Side-chain substitutions in a nanobody against a rice lectin domain

The target was the SUEL-type lectin domain of beta-galactosidase 1 from rice, Oryza sativa subsp. japonica. Its site combined a helical surface rich in alanine with the exposed edge of a neighbouring strand.

Target sequence: GEAGDAVTLSCGGGHAVSSVDVASFGVGRGRCGGYEGGCESKAAYEAFTAACVGKESCTVEITGAFAGAGCLSGVLTVQATC

Starting nanobody (VHH) sequence: EVQLVESGGGLVKPGGSLRLSCAASGFTSSIYSEFWFRQAPGKEREFVSAIDDRGRTFYADSVKGRFTISRDNAKNSLYLQMNSLRAEDTAVYYCVTLADDGGIARPYWGQGTLVTVSS

Modelled complex:
Amino acid sequence: GEAGDAVTLSCGGGHAVSSVDVASFGVGRGRCGGYEGGCESKAAYEAFTAACVGKESCTVEITGAFAGAGCLSGVLTVQATC
Amino acid sequence: EVQLVESGGGLVKPGGSLRLSCAASGFTSSIYSEFWFRQAPGKEREFVSAIDDRGRTFYADSVKGRFTISRDNAKNSLYLQMNSLRAEDTAVYYCVTLADDGGIARPYWGQGTLVTVSS
Repeated sequence: GEAGDAVTLSCGGGHAVSSVDVASFGVGRGRCGGYEGGCESKAAYEAFTAACVGKESCTVEITGAFAGAGCLSGVLTVQATC
Repeated sequence: EVQLVESGGGLVKPGGSLRLSCAASGFTSSIYSEFWFRQAPGKEREFVSAIDDRGRTFYADSVKGRFTISRDNAKNSLYLQMNSLRAEDTAVYYCVTLADDGGIARPYWGQGTLVTVSS
């Protein structure tokens, strides 16, 4: 494969992305609940927010370094509000 | 050709301060966000701080209150002021620029600068 995966967010009907709600990598190996850890990624949140908010469509290449500690899966899930 | 060159790393005692710099050149398109990441020996790279194109700043919980990210647009340079350094801050620090490349927001990485915090 390539060095990173390109992920596209699109809003239909001429709507723009208003917020990025979830940016997380795969099945995390970290603890959930009351501890830091799990697979939410501040770096991925910032990347998608910076590139996507205000646009109808955006594509962001994200590498594994953006996954954060404890996230061993390469599968990225991003959810946004239109 | 895009280049990111970090500098300012070195050896410092706990409680000390360092200022890291990242000089960027060769970007001809939109820059969306700039980041600092770090990688401690035996660990994965981790997010440290970010600044977006509107000047909003973001920090990992472990450095909030001690580190300050800033940008000088005239010099096309990114900075990380690191205060109250601790042994756990020992790492290679990388600057990263998220920039448009043919319609794709793509991260560009520097080669890193080593920060060692030790007595």

Residues are numbered sequentially along each chain, without an antibody numbering scheme. At the start, the binder's CDR1, CDR2 and framework covered target K42, A43, E46, A47, A50 and A51, while CDR3 ran beside the target strand from T59 to E61. Framework residues also met target A65 and F66. All structures and outcomes here were computed, and none was checked by experiment.

The first design made the CDR3 substitution R106->H, which was predicted to be tolerated. The arginine had lain against target E61 and formed a salt bridge with it. Histidine instead made hydrogen bonds to E61 and the backbone of target G1, while binder Y32 lost its bond to target K55. The salt bridge thus seemed replaceable, but with nothing gained, the starting sequence was retained.

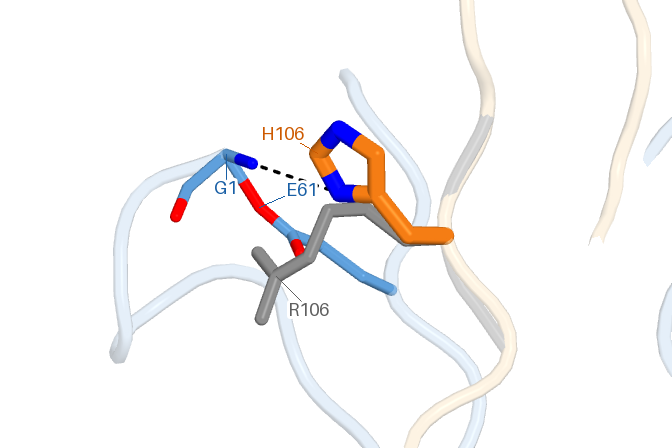
R106->H is shown with target G1 and E61, with the old side chain in gray, the new one in orange and target residues in blue. In every panel, a dashed line is a polar contact in that particular model; the description keeps to bonds found in a majority of the models.

One position along in CDR3, P107->L gave a better predicted binder. Proline had touched target E61 and F66. Leucine kept both, reached target I62 and T63, and added a backbone hydrogen bond to E61, although binder F35 and R106 lost some packing. Unlike proline, leucine has a backbone NH to donate, so both its backbone and its longer nonpolar side chain may have helped. This became the best design so far.

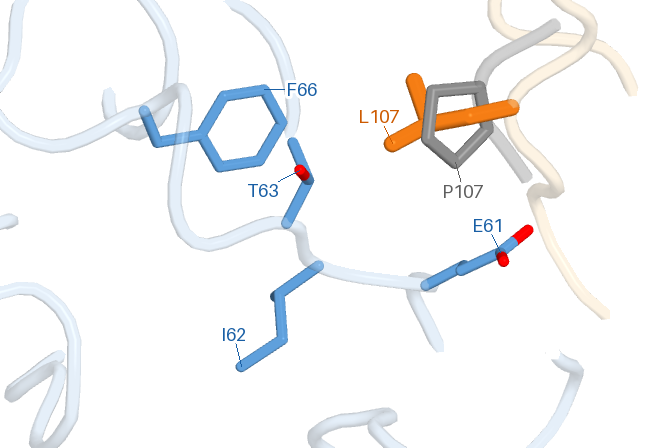
P107->L is shown with target E61, I62, T63 and F66.

In CDR2, F58->D left predicted binding about the same and was not kept. Phenylalanine had rested on target E46. Aspartate held that contact and formed a salt bridge with target K42, and binder R56 paired with E46. However, the new carboxylate also sat near the negative charge of E46, so attraction and repulsion may have cancelled.

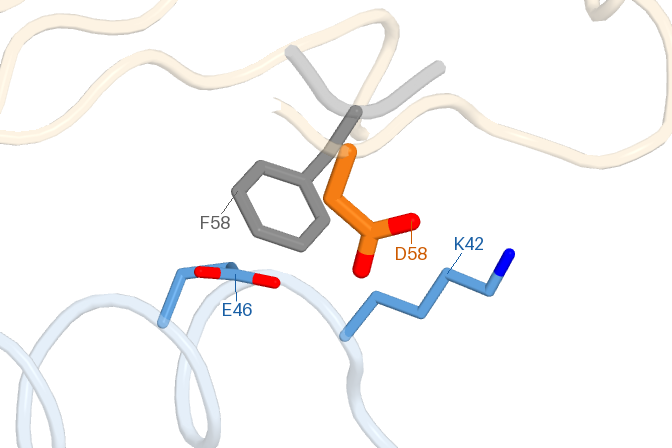
F58->D is shown with target K42 and E46.

With D52->T, also in CDR2, the design was predicted to bind slightly worse. Aspartate had placed a negative charge near target E46, whereas threonine packed against that residue without a charge. Removing a repulsion would ordinarily help, and the contacts did not explain the small setback. The best design so far kept its aspartate.

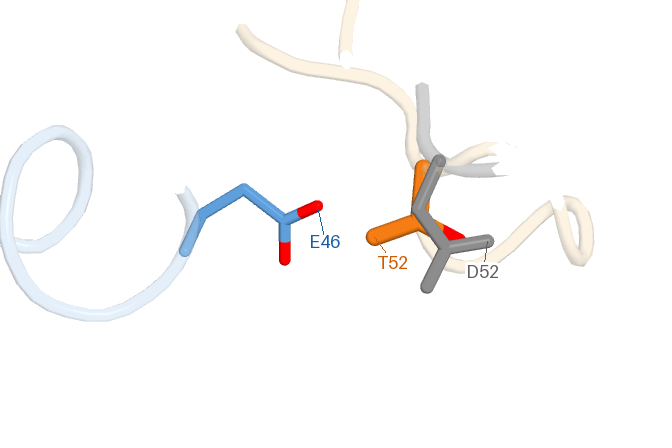
D52->T is shown beside target E46.

The CDR3 substitution A105->H was predicted to be severely damaging and was dropped. Alanine had set its methyl group against target V60 while its backbone formed hydrogen bonds with the backbone of T59 and E61. Histidine preserved this pairing and even reached target A51, but binder Y32 lost its bond to target K55, and binder L107 its packing on E61. The ring probably crowded a space suited to a small side chain, a reminder that additional contacts need not mean a better fit.

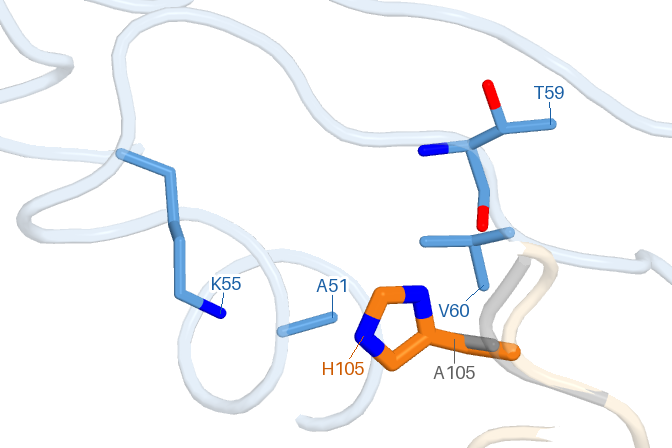
A105->H is shown with target A51, K55, T59 and V60.

Back in CDR2, F58->H was neutral for predicted binding. Where phenylalanine had simply leaned on target E46, histidine also hydrogen-bonded to it and touched target Y45. A polar ring is a reasonable neighbour for glutamate, but the new bond may only have repaid the cost of displacing water. The substitution was not carried forward.

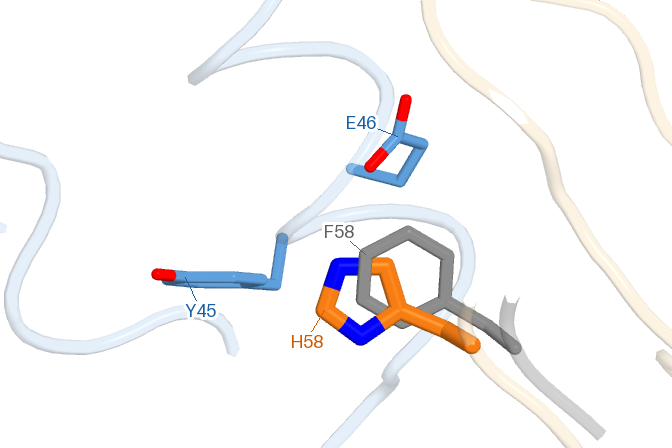
F58->H is shown with target Y45 and E46.

The CDR3 pair L98->F/A105->Y made the nanobody far less likely to bind, by the model. Leucine had covered target A47, and alanine had fitted against the strand at target V60. The variant could not be placed reliably on the target, so its contacts could not be interpreted. Aromatic bulk in a close-fitting region was a plausible cause, though neither substitution could be blamed alone. Both were discarded.

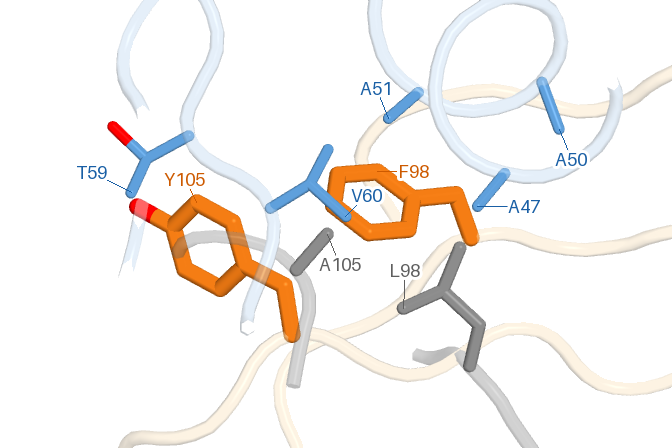
L98->F/A105->Y is shown with target A47, A50, A51, T59 and V60.

Next came Y59->Q/A105->Y, spanning CDR2 and CDR3, and it was a far poorer predicted binder. Binder Y59 had made a backbone hydrogen bond to target K42, which glutamine could in principle also make, but no trustworthy arrangement of the complex emerged. Given the earlier histidine result, suspicion fell on the large side chain at binder position 105, although a cost from Q59 could not be excluded. Neither was kept.

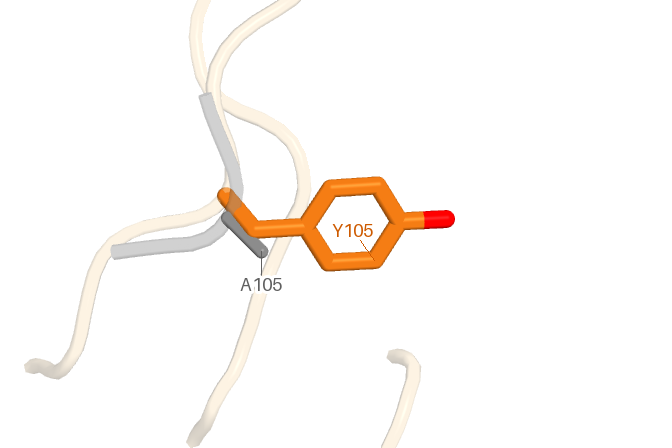
A105->Y is shown with the old binder laid onto the new pose and no target residue near enough to draw.

The CDR2 substitution D52->N was predicted to be tolerated. Asparagine, similar in size to aspartate but uncharged, packed against target E46 and removed the pairing of like charges. The binder's own framework E46 also came against target G68 and A69. Neutralising position 52 was apparently not enough to help, and the best design so far still carried only P107->L.

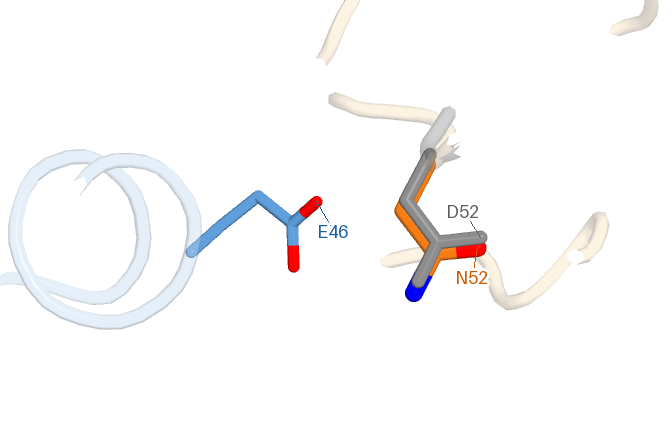
D52->N is shown beside target E46.

In CDR1, Y32->M made little difference to predicted binding and was not adopted. Tyrosine had covered target A50 and A51 and hydrogen-bonded to target K55. Methionine kept the nonpolar contacts without the bond, while binder R56 gained a bond to target Y45. Covering the alanines seemed to matter more than reaching the lysine.

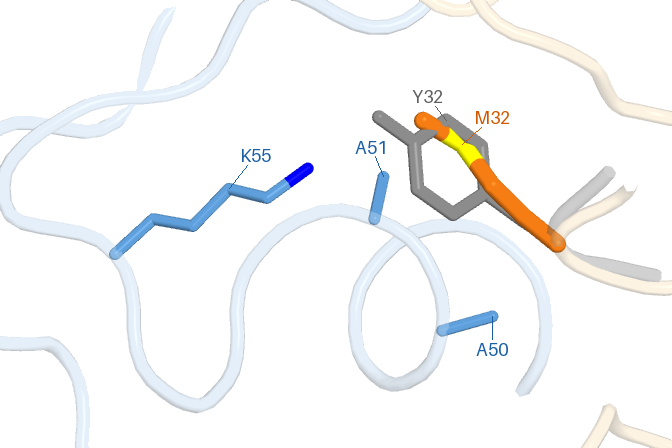
Y32->M is shown with target A50, A51 and K55.

The design with S33->A/F58->N, in CDR1 and CDR2, was predicted to bind better. Serine had touched and hydrogen-bonded to target E46, whereas alanine only grazed target A50. Asparagine at 58 kept the phenylalanine's contact with E46 and supplied a hydrogen bond of its own. Binder A50 also settled against that glutamate, and binder R56 formed a salt bridge with it. The gain may have come from this rearrangement around target E46, but it could not be assigned to either substitution. Both joined P107->L in the best design so far.

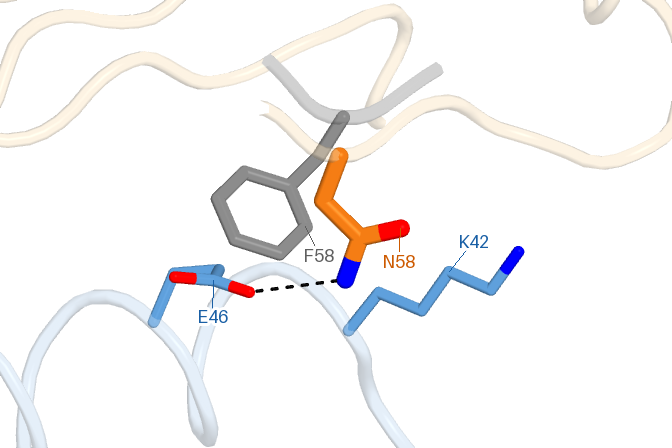
F58->N is shown with target K42 and E46.

On that background, I104->Y in CDR3 was predicted to bind about equally well. Isoleucine had touched target T59, and tyrosine extended to target A6 and E61 too. Elsewhere some contacts formed and others disappeared, including the salt bridge from binder R56. Position 104 seemed to have room for a ring, unlike its neighbour 105, but isoleucine stayed.

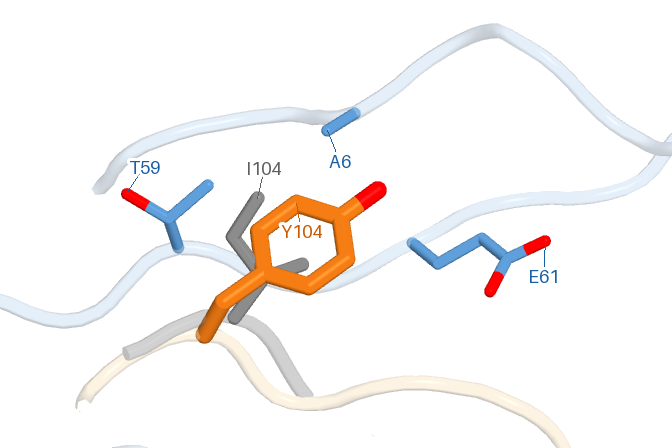
I104->Y is shown with target A6, T59 and E61.

Combining N58->Y/G103->Q, in CDR2 and CDR3, produced a poorer predicted binder. Tyrosine retained the asparagine's packing and hydrogen bond with target E46, but binder R56 no longer paired with that glutamate. Glycine had just brushed target T59, and glutamine found no lasting partner. Either bulk at 58 or lost flexibility at 103 could have been responsible, and the pair was set aside.

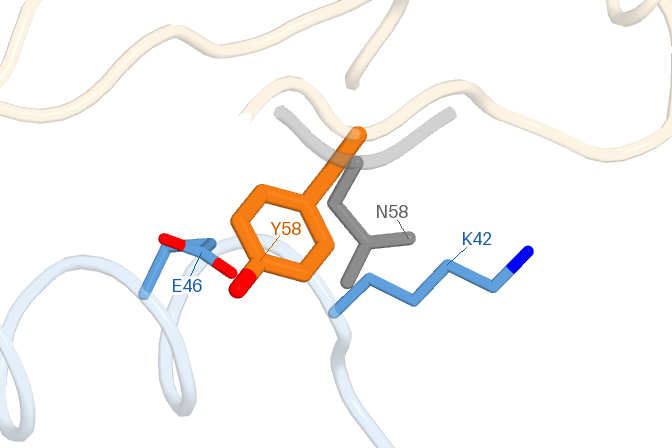
N58->Y is shown with target K42 and E46.

The single substitution N58->W was predicted to be damaging. Tryptophan also touched and hydrogen-bonded to target E46, but binder A50 and R56 lost their contacts with it. The large ring may have disturbed its CDR2 neighbours. The missing salt bridge was unlikely to be the whole explanation, since I104->Y had lost it without penalty. Asparagine remained.

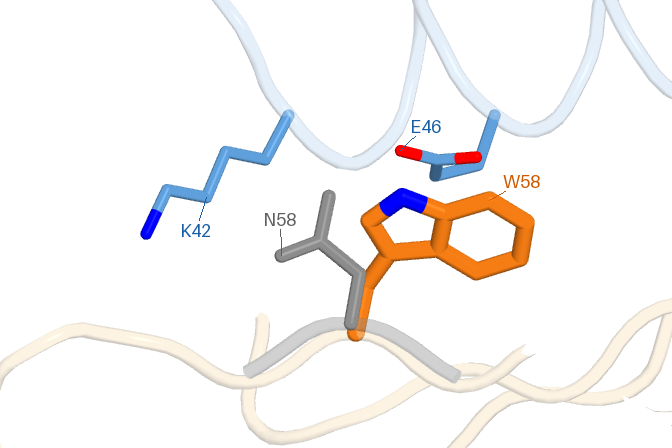
N58->W is shown with target K42 and E46.

With A50->R/Y59->S in the binder's CDR2, the design was much less likely to bind, by the model. Arginine added a salt bridge to target E46, which alanine had merely touched, and serine preserved the backbone bond to target K42. However, binder F35 shifted from target A47 to E46, and binder F37 came away from target A65 and F66. Accommodating a long arginine may have cost more in nonpolar packing than the charge pair returned, though the loss of tyrosine could also have contributed. Both were rejected.

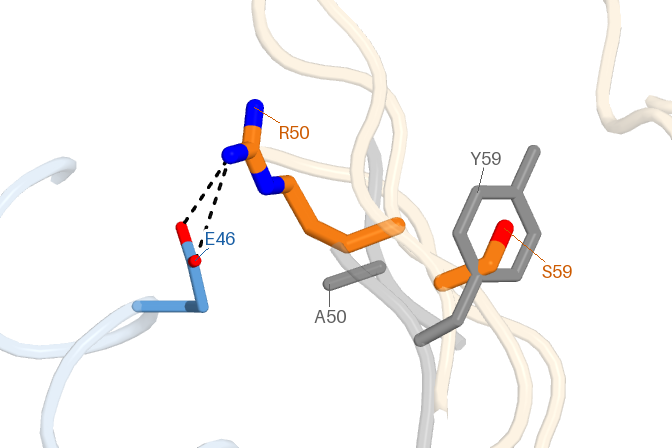
A50->R/Y59->S is shown with target E46.

The CDR1 substitution Y32->M was then tried with A33 and N58 present, and it was predicted to be tolerated. Methionine touched only target A51, giving up the tyrosine's contact with target A50 and its bond to K55. That bond appeared dispensable in both backgrounds, but methionine offered no advantage and tyrosine was kept.

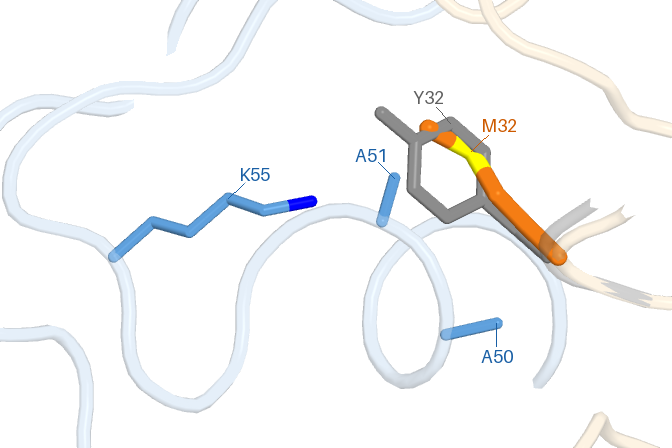
Y32->M is shown with target A50, A51 and K55.

In the same background, D52->T was predicted to be advantageous and entered the best design so far. Threonine removed the negative charge beside target E46 and packed against both E46 and target A50. In CDR3, binder L98 gained contact with target V60, and L107 with target I62. The same substitution had been slightly unfavourable before S33->A/F58->N, when it had not reached target A50. Those changes may have reshaped its surroundings, showing how the worth of a side chain can depend on its neighbours.

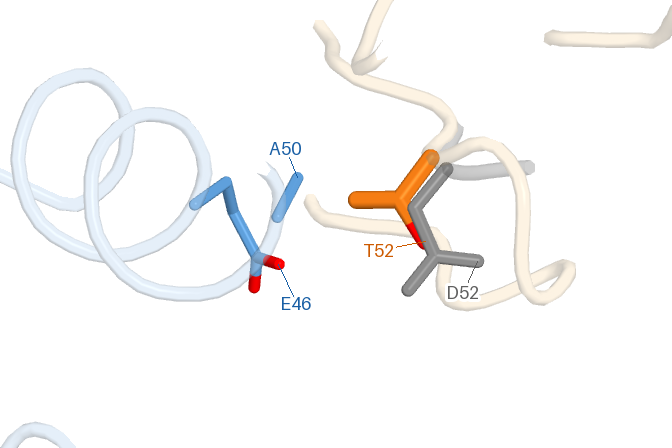
D52->T is shown with target E46 and A50.

Trimming that residue by T52->S gave a comparable predicted binder. Lacking threonine's methyl group, serine left target E46 and only skimmed target A50. Binder L98 and L107 lost their recent gains, while binder R56 and D101 made hydrogen bonds to target Y45 and G1, respectively. These may have compensated, or a small hydroxyl side chain may have been sufficient. Threonine was retained.

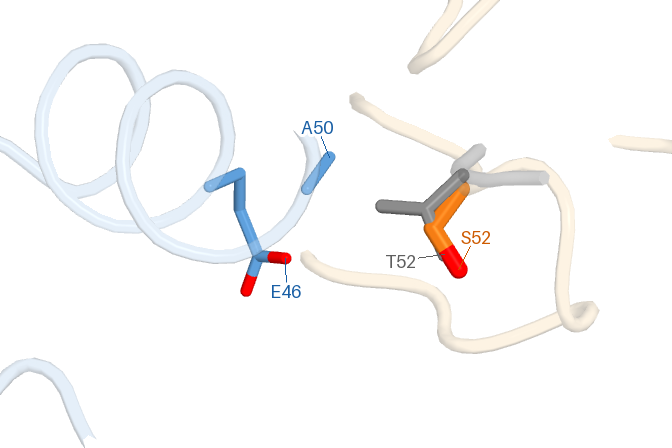
T52->S is shown with target E46 and A50.

The best design overall carried S33->A/D52->T/F58->N/P107->L. It was predicted to bind far better than the start, with moderate confidence in its modelled interface.

Final sequence: EVQLVESGGGLVKPGGSLRLSCAASGFTSSIYAEFWFRQAPGKEREFVSAITDRGRTNYADSVKGRFTISRDNAKNSLYLQMNSLRAEDTAVYYCVTLADDGGIARLYWGQGTLVTVSS

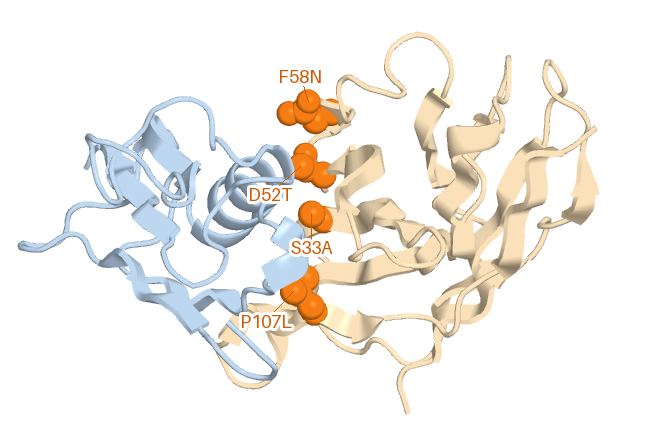
The whole final complex is shown with the target in pale blue, the binder in pale orange and the side chains that differ from the start as orange spheres.

Along the target strand, the predictions favoured a CDR3 that paired its backbone with target T59 and E61, with a small alanine at binder position 105 against V60 and leucine at 107 reaching I62, T63 and F66. Binder Y32, F35, F37, F47, L98 and W109 supplied nonpolar cover for the helical surface, and binder D61 paired with target K42, although most of these were never varied. Binder positions 32, 104 and 106 accepted the alternatives tried.

Around target E46, the predictions favoured compact, uncharged binder residues: alanine at 33 together with asparagine at 58 and, in their company, threonine or serine at 52. Binder A50 lay against the glutamate and R56 provided the opposite charge. The choices to avoid, by the model, were a ring at 105, tryptophan at 58, and the pairs N58->Y/G103->Q and A50->R/Y59->S. On this target, fitting the available space appeared to matter more for predicted binding than adding a salt bridge or a larger side chain.